The site on the SRCR domain of human scavenger receptor cysteine-rich type 1 protein M160 poses a problem of mixed chemistry. Hydrophobic side chains lie among charged and polar ones across helix, strands and loops, so an antibody Fv must cover the greasy parts without leaving polar groups buried and unpaired.

Target: IRVRGGDTECSGRVEIWHAGSWGTVCDDSWDLAEAEVVCQQLGCGSALAALRDASFGQGTGTIWLDDMRCKGNESFLWDCHAKPWGQSDCGHKEDAGVRCS

Starting Fv: VH: QVQLVESGGGVVRPGRSLRLSCAASGFTISKYLMNWVRQAPGKGLEWVAYIGFSPGNTYYRDSVKGRFTISRDDSKNTLYLQMNSLRTEDTAVYYCARLPVYVIGKKKPTPIEDVWGLGTTVTVSS VL: DIVMTQSPLSLSVTPGEPASISCRSSQSLLLIEDFSFLDWYLQKPGHSPQLLIYLASNRASGVPDRFSGSGSGTEYTLKISRVEAEDVGVYYCMQRFKTPPTFGQGTKLEIK

The two are predicted to dock like this:
């Protein structure tokens, strides 16, 4: 997992390595619990903001995760409930991002 | 009704300990970033600490780090601040607060609100 | 730590007149040219603080439209178009761009 397009290594569009390529996460159901999991997975503390609508710019490739529903304490973002890998009707105008503390 | 109620304040000598409690009702504290904010007599607001969604995800202002511990008990829906090695400069009203966090996008944001307790007074004097 | 500086530190306003409070940060609070991580709070006498404005310009739930916020980067303004008696108290700006969150010194607003 990584973030891109932000001003630090703890702020940016969320990108996930899966099945041999980098892809993005759709912002459907994207809120602070999901952002928290990403920030902890990155070693960046707690989430301050969850960003929708490609606020950090559009990514490319496959939209790997969609309709995320996290508790906020999962070890990995892909441990949260979501649609199956690669199953999304989103476009990259809907890429999710985070701002960590 | 959404509410935070602090307790556990008092008058103590320097070097002693106090534990503050903050009981929440009307919402589940484990779903929010919870904070302690303090205000010395006649002074402005000063952030003290917060605890994230995970209980180990804690952050402190430098002047209290190593002396204060923020924690919560989810089964009691209660936030705590353990204050050790108290100093006179820790004298303040201590507020428990659910401060807003942001969901940012191009859509007009839903109005958000904060929740604060009434505060509990801690006085550290000899 | 990001230092937040408010001006003026107090003001006295005739009811019905406008008021303006400035807040300056020691670093930019702007994320990606779009989002300023600056909030405004009011603490009425004998009460705990209450959010007025979040992300520089958005009114919190239940806040009257006579309150408005503006600014970006390092300079921010809270305006009250027509001051009412219930607006008395101390106004704080707060940044949440970097931990630790920090407040301005406060601006005491009184009715003349």
């Amino acid at each position: 997992i990584r973030v891109r397009g932000g001003d630090t290594e703890c702020s940016g569009r969320v990108e996930i390595w899966h099945a041999g390529s980098w892809g993005t996460v759709c912002d459907d159901s994207w809120d602070l619990a999901e952002a928290e999991v990403v920030c902890q997975q990155l070693g960046c503390g707690s989430a301050l903001a969850a960003l929708r609508d490609a606020s950090f710019g559009q990514g490319t490739g496959t939209i790997w995760l969609d309709d995320m529903r996290c508790k906020g304490n999962e070890s990995f973002l892909w441990d949260c409930h979501a649609k199956p890998w690669g199953q999304s009707d989103c476009g990259h105008k809907e890429d999710a991002g985070v701002r960590c503390s | 009704q959404v509410q935070l109620v602090e307790s556990g304040g008092g008058v103590v000598r320097p070097g002693r300990s106090l534990r503050l409690s903050c009981a929440a009702s009307g919402f589940t504290i484990s779903k929010y970033l919870m904070n302690w904010v303090r205000q010395a007599p006649g002074k402005g607001l000063e952030w003290v600490a917060y605890i994230g969604f995970s209980p180990g995800n804690t952050y402190y202002r430098d002047s209290v780090k190593g002396r204060f511990t923020i924690s919560r008990d989810d089964s009691k829906n209660t936030l705590y601040l353990q204050m050790n090695s108290l100093r006179t400069e820790d004298t303040a009203v201590y507020y428990c607060a659910r401060l807003p966090v942001y969901v940012i996008g191009k859509k007009k944001p839903t109005p958000i609100e904060d929740v604060w307790g009434l505060g509990t007074t801690v006085t550290v004097s000899s | 730590d990001i230092v937040m500086t408010q001006s003026p530190l107090s003001l006295s306003v005739t009811p019905g007149e406008p008021a303006s409070i400035s807040c300056r940060s020691s670093q930019s609070l702007l994320l990606i040219e779009d989002f300023s991580f600056l909030d405004w709070y009011l603490q009425k006498p004998g009460h705990s603080p209450q959010l007025l404005i979040y992300l520089a310009s958005n009114r919190a739930s239940g806040v009257p439209d006579r309150f408005s916020g503006s600014g970006s980067g390092t300079e921010y303004t809270l305006k009250i178009s027509r001051v009412e008696a219930e607006d008395v108290g101390v106004y704080y700006c707060m940044q949440r761009f970097k931990t630790p969150p920090t407040f301005g010194q406060g601006t005491k607003l009184e009715i003349k």

Every structure here is predicted, and every binding outcome is computed from those structures rather than measured. Numbering is sequential along each chain, with the binder's residues marked heavy or light.

## Trial 1: Histidine in CDR-L1

Grafting light Ile32His onto the starting design loosens its predicted grip. The isoleucine rests against target Ser55 and Phe56. Histidine keeps Phe56 and hydrogen-bonds to target Gly5 and Asp7, but leaves Ser55, while heavy Lys106 lets go of target Asp53. The new bonds apparently do not repay those losses.

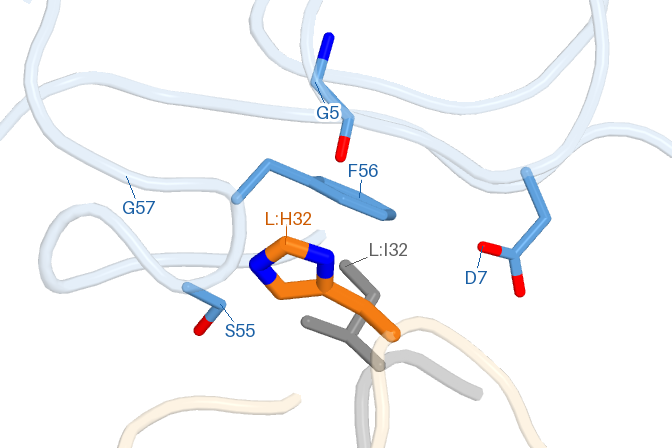
Light Ile32His, with the old side chain gray, the new one orange, and target Gly5, Asp7, Ser55 and Phe56 blue. Here and below, any dashes link polar atoms that lie close in one sampled model; some don't hold up in repeat predictions, and the text doesn't count them.

## Trial 2: Two light-chain loops

Following light Ile32Val/Phe97Tyr, predicted affinity probably decreases relative to the running best. Tyrosine adds a hydrogen bond to target Asp7 and preserves the contacts with target Arg99. The shorter valine, however, no longer reaches target Ser55, and heavy Lys106 again leaves target Asp53. The starting design stays.

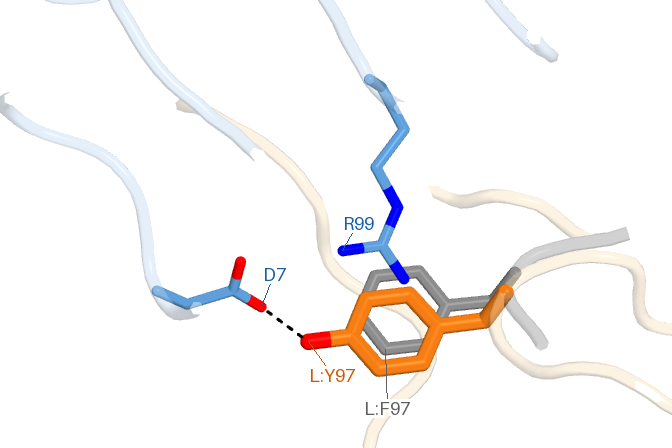
Light Phe97Tyr beside target Asp7 and Arg99.

## Trial 3: Heavy 53 and light 96

For heavy Phe53Met with light Arg96Gln, predicted binding is higher, and both are carried forward. Methionine keeps the ring's contacts with target Leu32, Ala33, Glu36 and Gly72, and its backbone now hydrogen-bonds to Glu36. Glutamine only grazes target Leu48, where arginine had packed. Flexibility against the helix or less charge beside a leucine could each explain the gain.

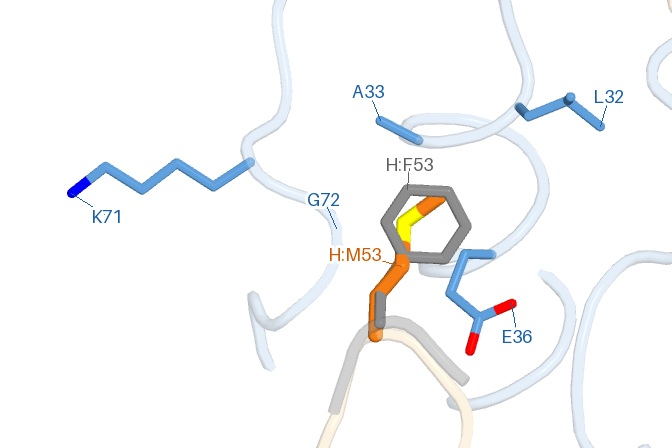
Heavy Phe53Met with target Leu32, Ala33, Glu36 and Gly72.

## Trial 4: Asparagine in CDR-L1

If I had to sum up the prediction for light Ile32Asn in a word, it'd be neutral, so isoleucine stays. Asparagine still touches target Phe56 and replaces packing against target Ser55 with a hydrogen bond to its backbone. Since histidine and valine both lose Ser55, I suspect that reaching it matters more than hydrophobicity.

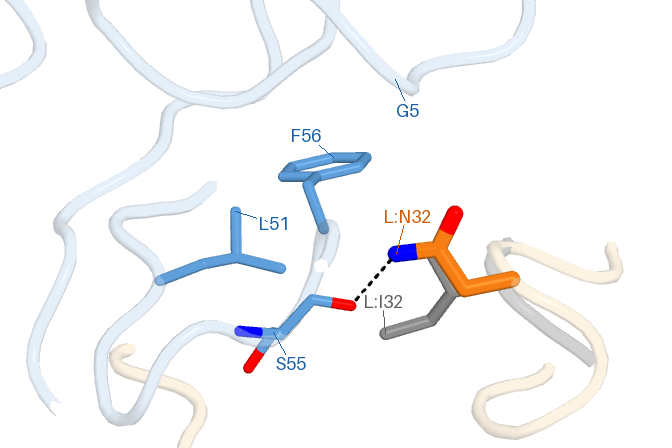
Light Ile32Asn near target Ser55 and Phe56.

## Trial 5: Arginine in CDR-H3

When heavy Lys106Arg is applied, binding is expected to weaken, and lysine is retained. Arginine keeps lysine's packing and backbone hydrogen bond with target Asp53, adds a salt bridge there, and bonds to the backbone of target Lys93. These contacts look favorable and do not explain the loss.

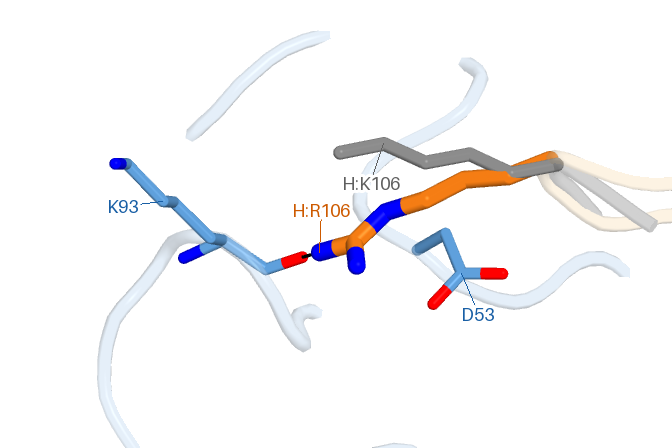
Heavy Lys106Arg with target Asp53 and Lys93.

## Trial 6: Valine at heavy 102

If the binder takes on heavy Tyr102Val, its modelled engagement is slightly impaired, so tyrosine remains. The tyrosine's main chain pairs with that of target Leu48 and Ala50, as in a beta sheet. Valine loses this pairing and merely brushes the surface, while heavy Tyr50 loses target Ser46 and Ser101. The ring may help position the loop.

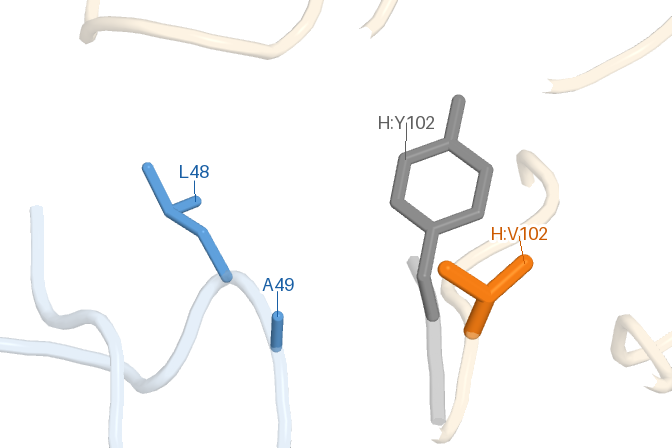
Heavy Tyr102Val beside target Leu48 and Ala49.

## Trial 7: Four loops at once

Grafting heavy Met53Phe/Val103Ile and light Asp34Gly/Thr99Ile onto the running best loosens its computed grip, and none is kept. The restored phenylalanine loses target Leu32, Ala33 and the backbone bond to Glu36, while heavy Ile103 adds target Asp31. Light 34 has no lasting contact either way, and light 99 stays against target Ser101. Undoing the methionine is a plausible cause, but it is not isolated.

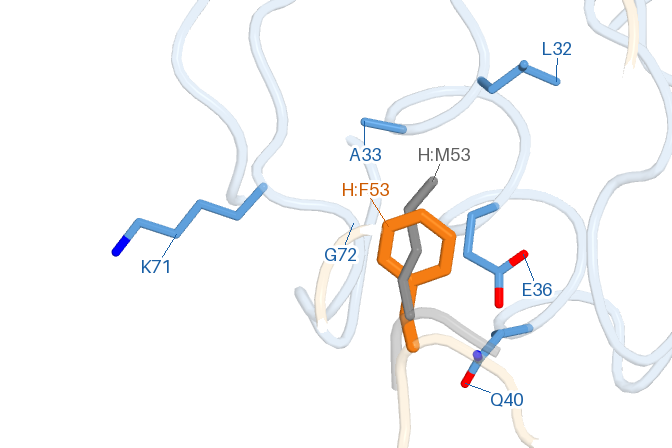
Heavy Met53Phe with target Leu32, Ala33, Glu36 and Gly72.

## Trial 8: Aromatics at heavy 52 and 101

Following heavy Gly52Tyr/Val101Trp, predicted affinity falls far below that of the running best. Tyrosine reaches target Leu32, Glu36, Ser46 and Ala47, where glycine hardly made contact. Tryptophan keeps target Leu32, adds Asp31, and trades packing against Leu48 for a bond to its backbone. Meanwhile heavy Leu33 and Tyr50 lose their contacts, so the added bulk may displace its neighbors.

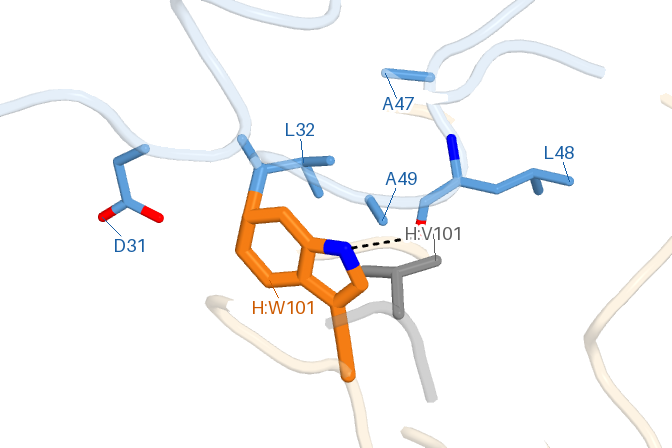
Heavy Val101Trp among target Asp31, Leu32, Ala47 and Leu48.

## Trial 9: Heavy 57 and light 31

For heavy Asn57Leu with light Leu31Lys, computed binding is much lower, and both are dropped. Heavy Leu57 touches target Gly45 and Ser46 but cannot make asparagine's side-chain hydrogen bonds. Light Lys31 abandons target Phe56 and Arg99, which leucine had covered. Polar bonds and hydrophobic packing vanish together, so either could be responsible.

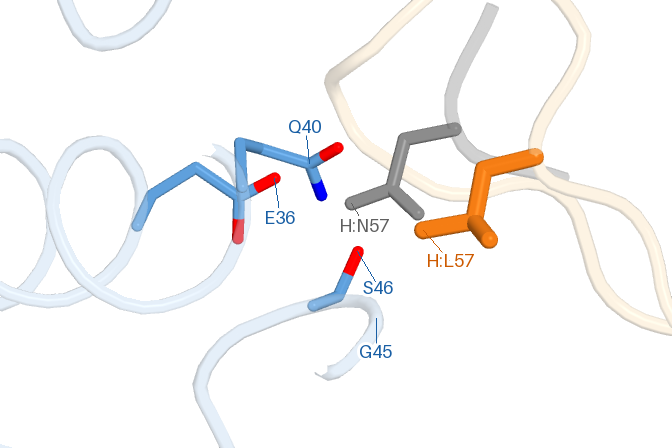
Heavy Asn57Leu with target Glu36, Gly45 and Ser46.

## Trial 10: Phenylalanine at heavy 54

Summed up briefly, heavy Ser54Phe is predicted to be slightly better, and it joins the running best. Serine touched only target Asn73. Phenylalanine also lies against target Glu36 and Gln40 on the helix, with a backbone hydrogen bond to Glu36. Packing lost elsewhere, at target Ser46 and Leu48, may limit the benefit of the broader side chain.

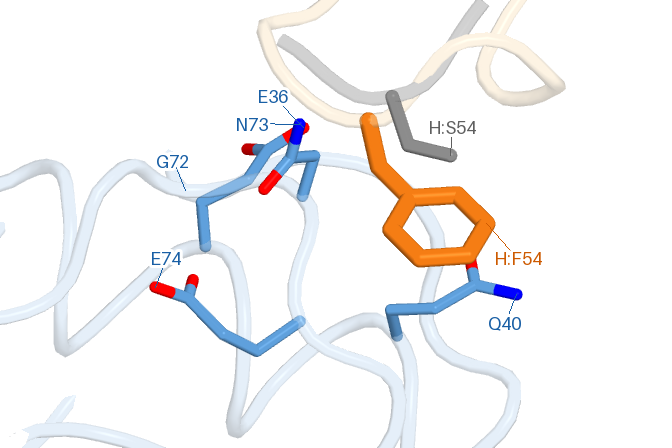
Heavy Ser54Phe with target Glu36, Gln40 and Asn73.

## Trial 11: Heavy 102 and 112

When heavy Tyr102Phe/Ile112Thr is applied, predicted binding persists about unchanged, and neither is adopted. Phenylalanine preserves the main-chain pairing with target Ala50, which suggests that the tyrosine hydroxyl is dispensable. Heavy 112 makes no consistent contact before or after.

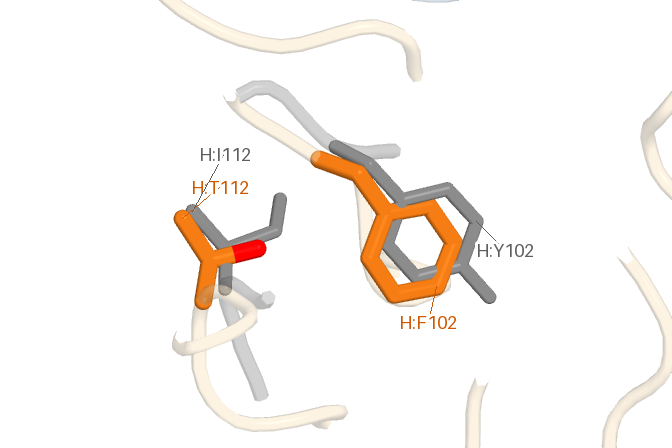
Close-up of heavy Tyr102Phe/Ile112Thr.

## Trial 12: Two prolines and the light chain

If the binder takes on heavy Pro55Lys/Pro109Ala and light Phe37Leu/Thr99Asn, its predicted engagement is enhanced, and all four are kept. Their own contacts explain little: heavy Lys55 skims target Gln40, light Asn99 skims target Ser101, heavy Ala109 stays clear, and light Leu37 loses the ring's contact with target Ala49. Elsewhere, heavy Val101 and Tyr102 regain target Leu48, although heavy Met53 loses some hold on the helix. Removing prolines may let the loops resettle, but no single mutation can be credited.

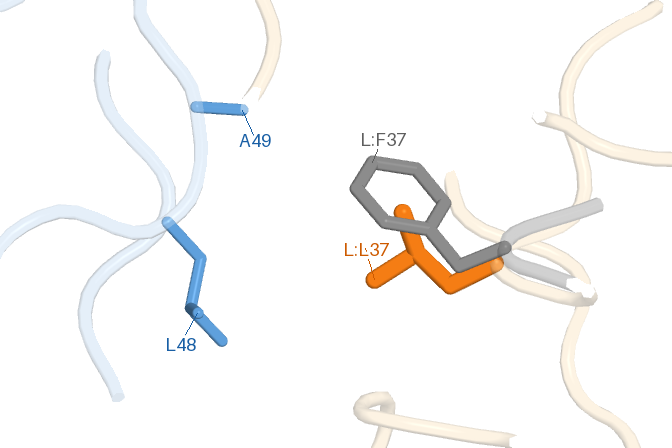
Light Phe37Leu near target Leu48 and Ala49.

## Trial 13: Branched side chains at heavy 53 and 102

Grafting heavy Met53Leu/Tyr102Ile onto the running best greatly loosens its predicted grip, and both are discarded. Leucine stays against target Glu36 but loses the backbone bond to target Ser46. Isoleucine preserves the strand pairing, yet heavy Val103 and Ile112 lose target Arg52 and Leu32, respectively. Pairing alone seems insufficient without the packing around it.

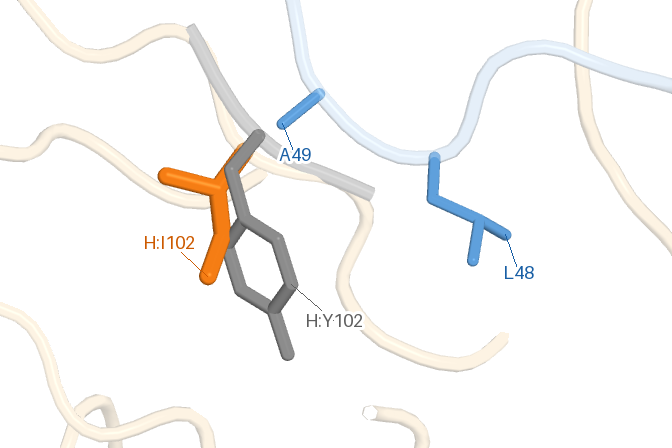
Heavy Tyr102Ile beside target Leu48 and Ala49.

## Trial 14: CDR-H2 and CDR-H3 together

Following heavy Gly52Asn/Phe54Gln/Ile104Tyr/Lys106Ala, modelled affinity decreases sharply, so the running best stands. Asparagine adds hydrogen bonds to target Glu36 and Ser46, and glutamine to the backbone of target Lys71. Tyrosine keeps the strand pairing and adds target Ser55, while alanine gives up packing against target Asp53. The contacts hardly explain so large a drop, though stripping water from the new polar groups may contribute.

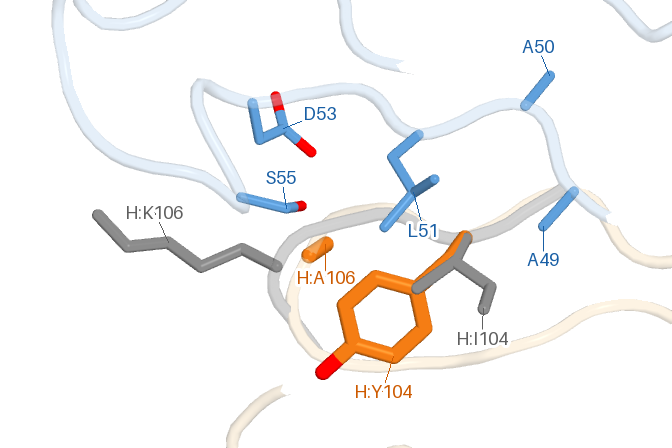
Heavy Ile104Tyr/Lys106Ala with target Ala50, Leu51, Asp53 and Ser55.

## Trial 15: Heavy 57 and 101

For heavy Asn57Val/Val101Gln, predicted binding is higher, and both enter the running best. By now the asparagine only grazes target Gln40 and Gly45, whereas valine sits against Gly45. Glutamine gives up target Leu48 but keeps Leu32 and hydrogen-bonds to the backbone of Ala47. Its methylenes and amide plausibly suit this mixed patch, though either mutation could supply the gain.

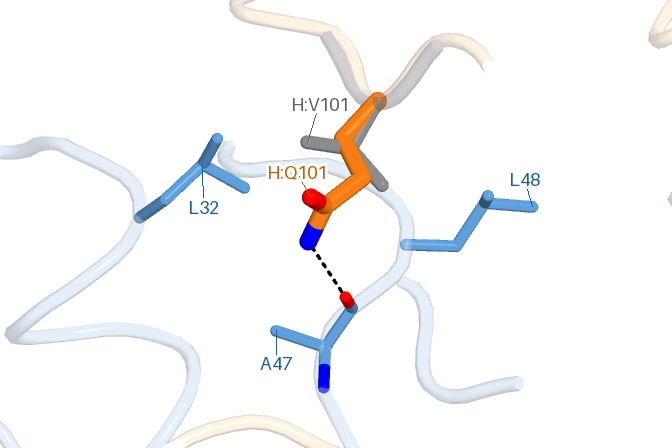
Heavy Val101Gln with target Leu32, Ala47 and Leu48.

## Trial 16: Heavy 101 and light 31

If I had to sum up heavy Gln101Trp with light Leu31Lys, the prediction would be far worse, and neither is kept. Tryptophan trades the bond to target Ala47 for broader packing. Lysine forms a salt bridge with target Asp7, but leaves Phe56 and puts positive charge beside Arg99. Each residue has now appeared in two large predicted losses, though never alone.

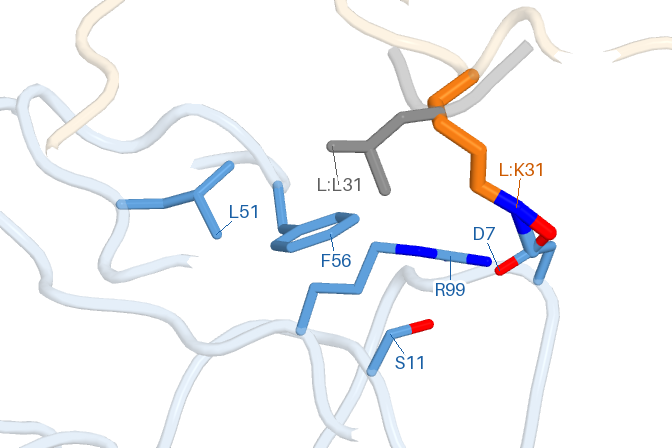
Light Leu31Lys with target Asp7, Phe56 and Arg99.

## Trial 17: Heavy 104 and light 97

When heavy Ile104Val and light Phe97Glu are applied, binding is expected to hold about steady, and the running best is unchanged. Like isoleucine, valine pairs with the backbone of target Ala50 and Arg52 and touches Leu51. Glutamate gains a salt bridge to target Arg99 but sits near target Asp7, so attraction and repulsion may cancel.

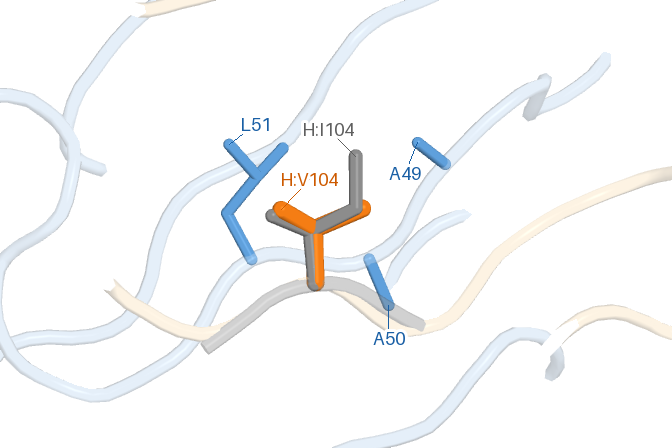
Heavy Ile104Val along target Ala49, Ala50 and Leu51.

## Trial 18: Tyrosine in CDR-L3

If the binder takes on light Phe97Tyr, its predicted engagement is preserved, and phenylalanine stays. Tyrosine keeps the contacts with target Asp7 and Arg99 and adds a hydrogen bond to Asp7, perhaps merely replacing one to water. This points to light Ile32Val for the probable loss in trial 2, although the background differs.

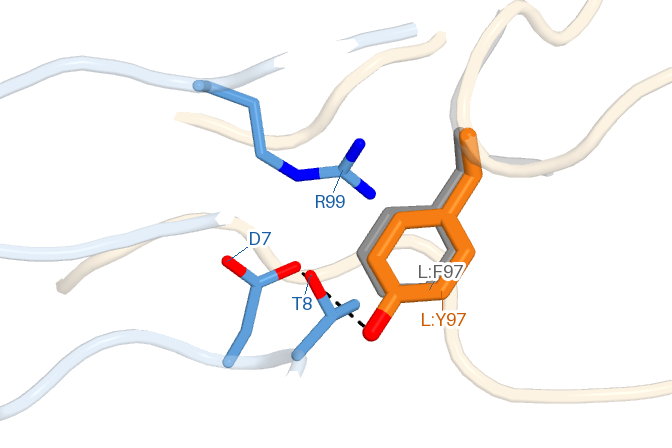
Light Phe97Tyr with target Asp7, Thr8 and Arg99.

## What the predictions favor

The overall best is the design from trial 15, predicted to bind far better than the start, with a confidently modelled interface. It carries heavy Phe53Met/Ser54Phe/Pro55Lys/Asn57Val/Val101Gln/Pro109Ala and light Phe37Leu/Arg96Gln/Thr99Asn.

Final Fv: VH: QVQLVESGGGVVRPGRSLRLSCAASGFTISKYLMNWVRQAPGKGLEWVAYIGMFKGVTYYRDSVKGRFTISRDDSKNTLYLQMNSLRTEDTAVYYCARLPQYVIGKKKATPIEDVWGLGTTVTVSS VL: DIVMTQSPLSLSVTPGEPASISCRSSQSLLLIEDFSLLDWYLQKPGHSPQLLIYLASNRASGVPDRFSGSGSGTEYTLKISRVEAEDVGVYYCMQQFKNPPTFGQGTKLEIK

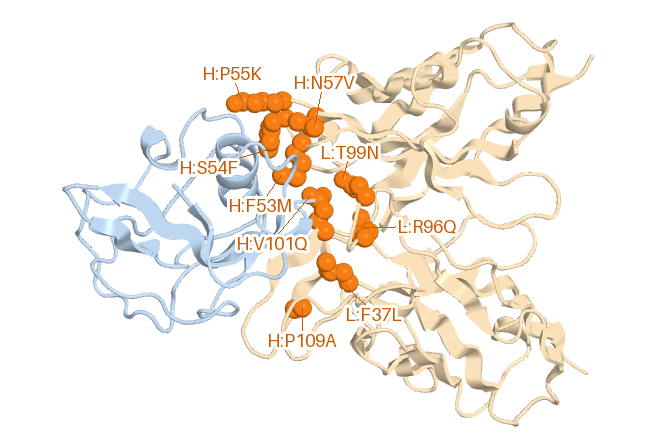
The final complex, with the target pale blue, the binder pale orange, and side chains that differ from the start as orange spheres.

The predictions favor a CDR-H3 whose heavy 102 and 104 pair with the backbone of target Leu48, Ala50 and Arg52. They prefer an aromatic at heavy 102, isoleucine or valine at heavy 104, and lysine over arginine at heavy 106, beside target Asp53.

Around the target helix and neighboring loops, they favor flexible heavy Met53, aromatic heavy Phe54, compact heavy Val57 and a hydrogen-bonding heavy Gln101, though only Phe54 was tested alone. Across the site, they favor hydrophobic light Leu31 against target Phe56 and Arg99, and a light 32 that reaches target Ser55. Light 97 tolerates variety, perhaps because its bond to target Arg99 comes from the backbone.

The changes to avoid, judging mostly from combined mutations, are large aromatics at heavy 52 and 101, beta-branched residues at heavy 102, and lysine at light 31. An extra hydrogen bond or salt bridge is no assurance of stronger predicted binding here, so weigh each against what the neighboring residues lose.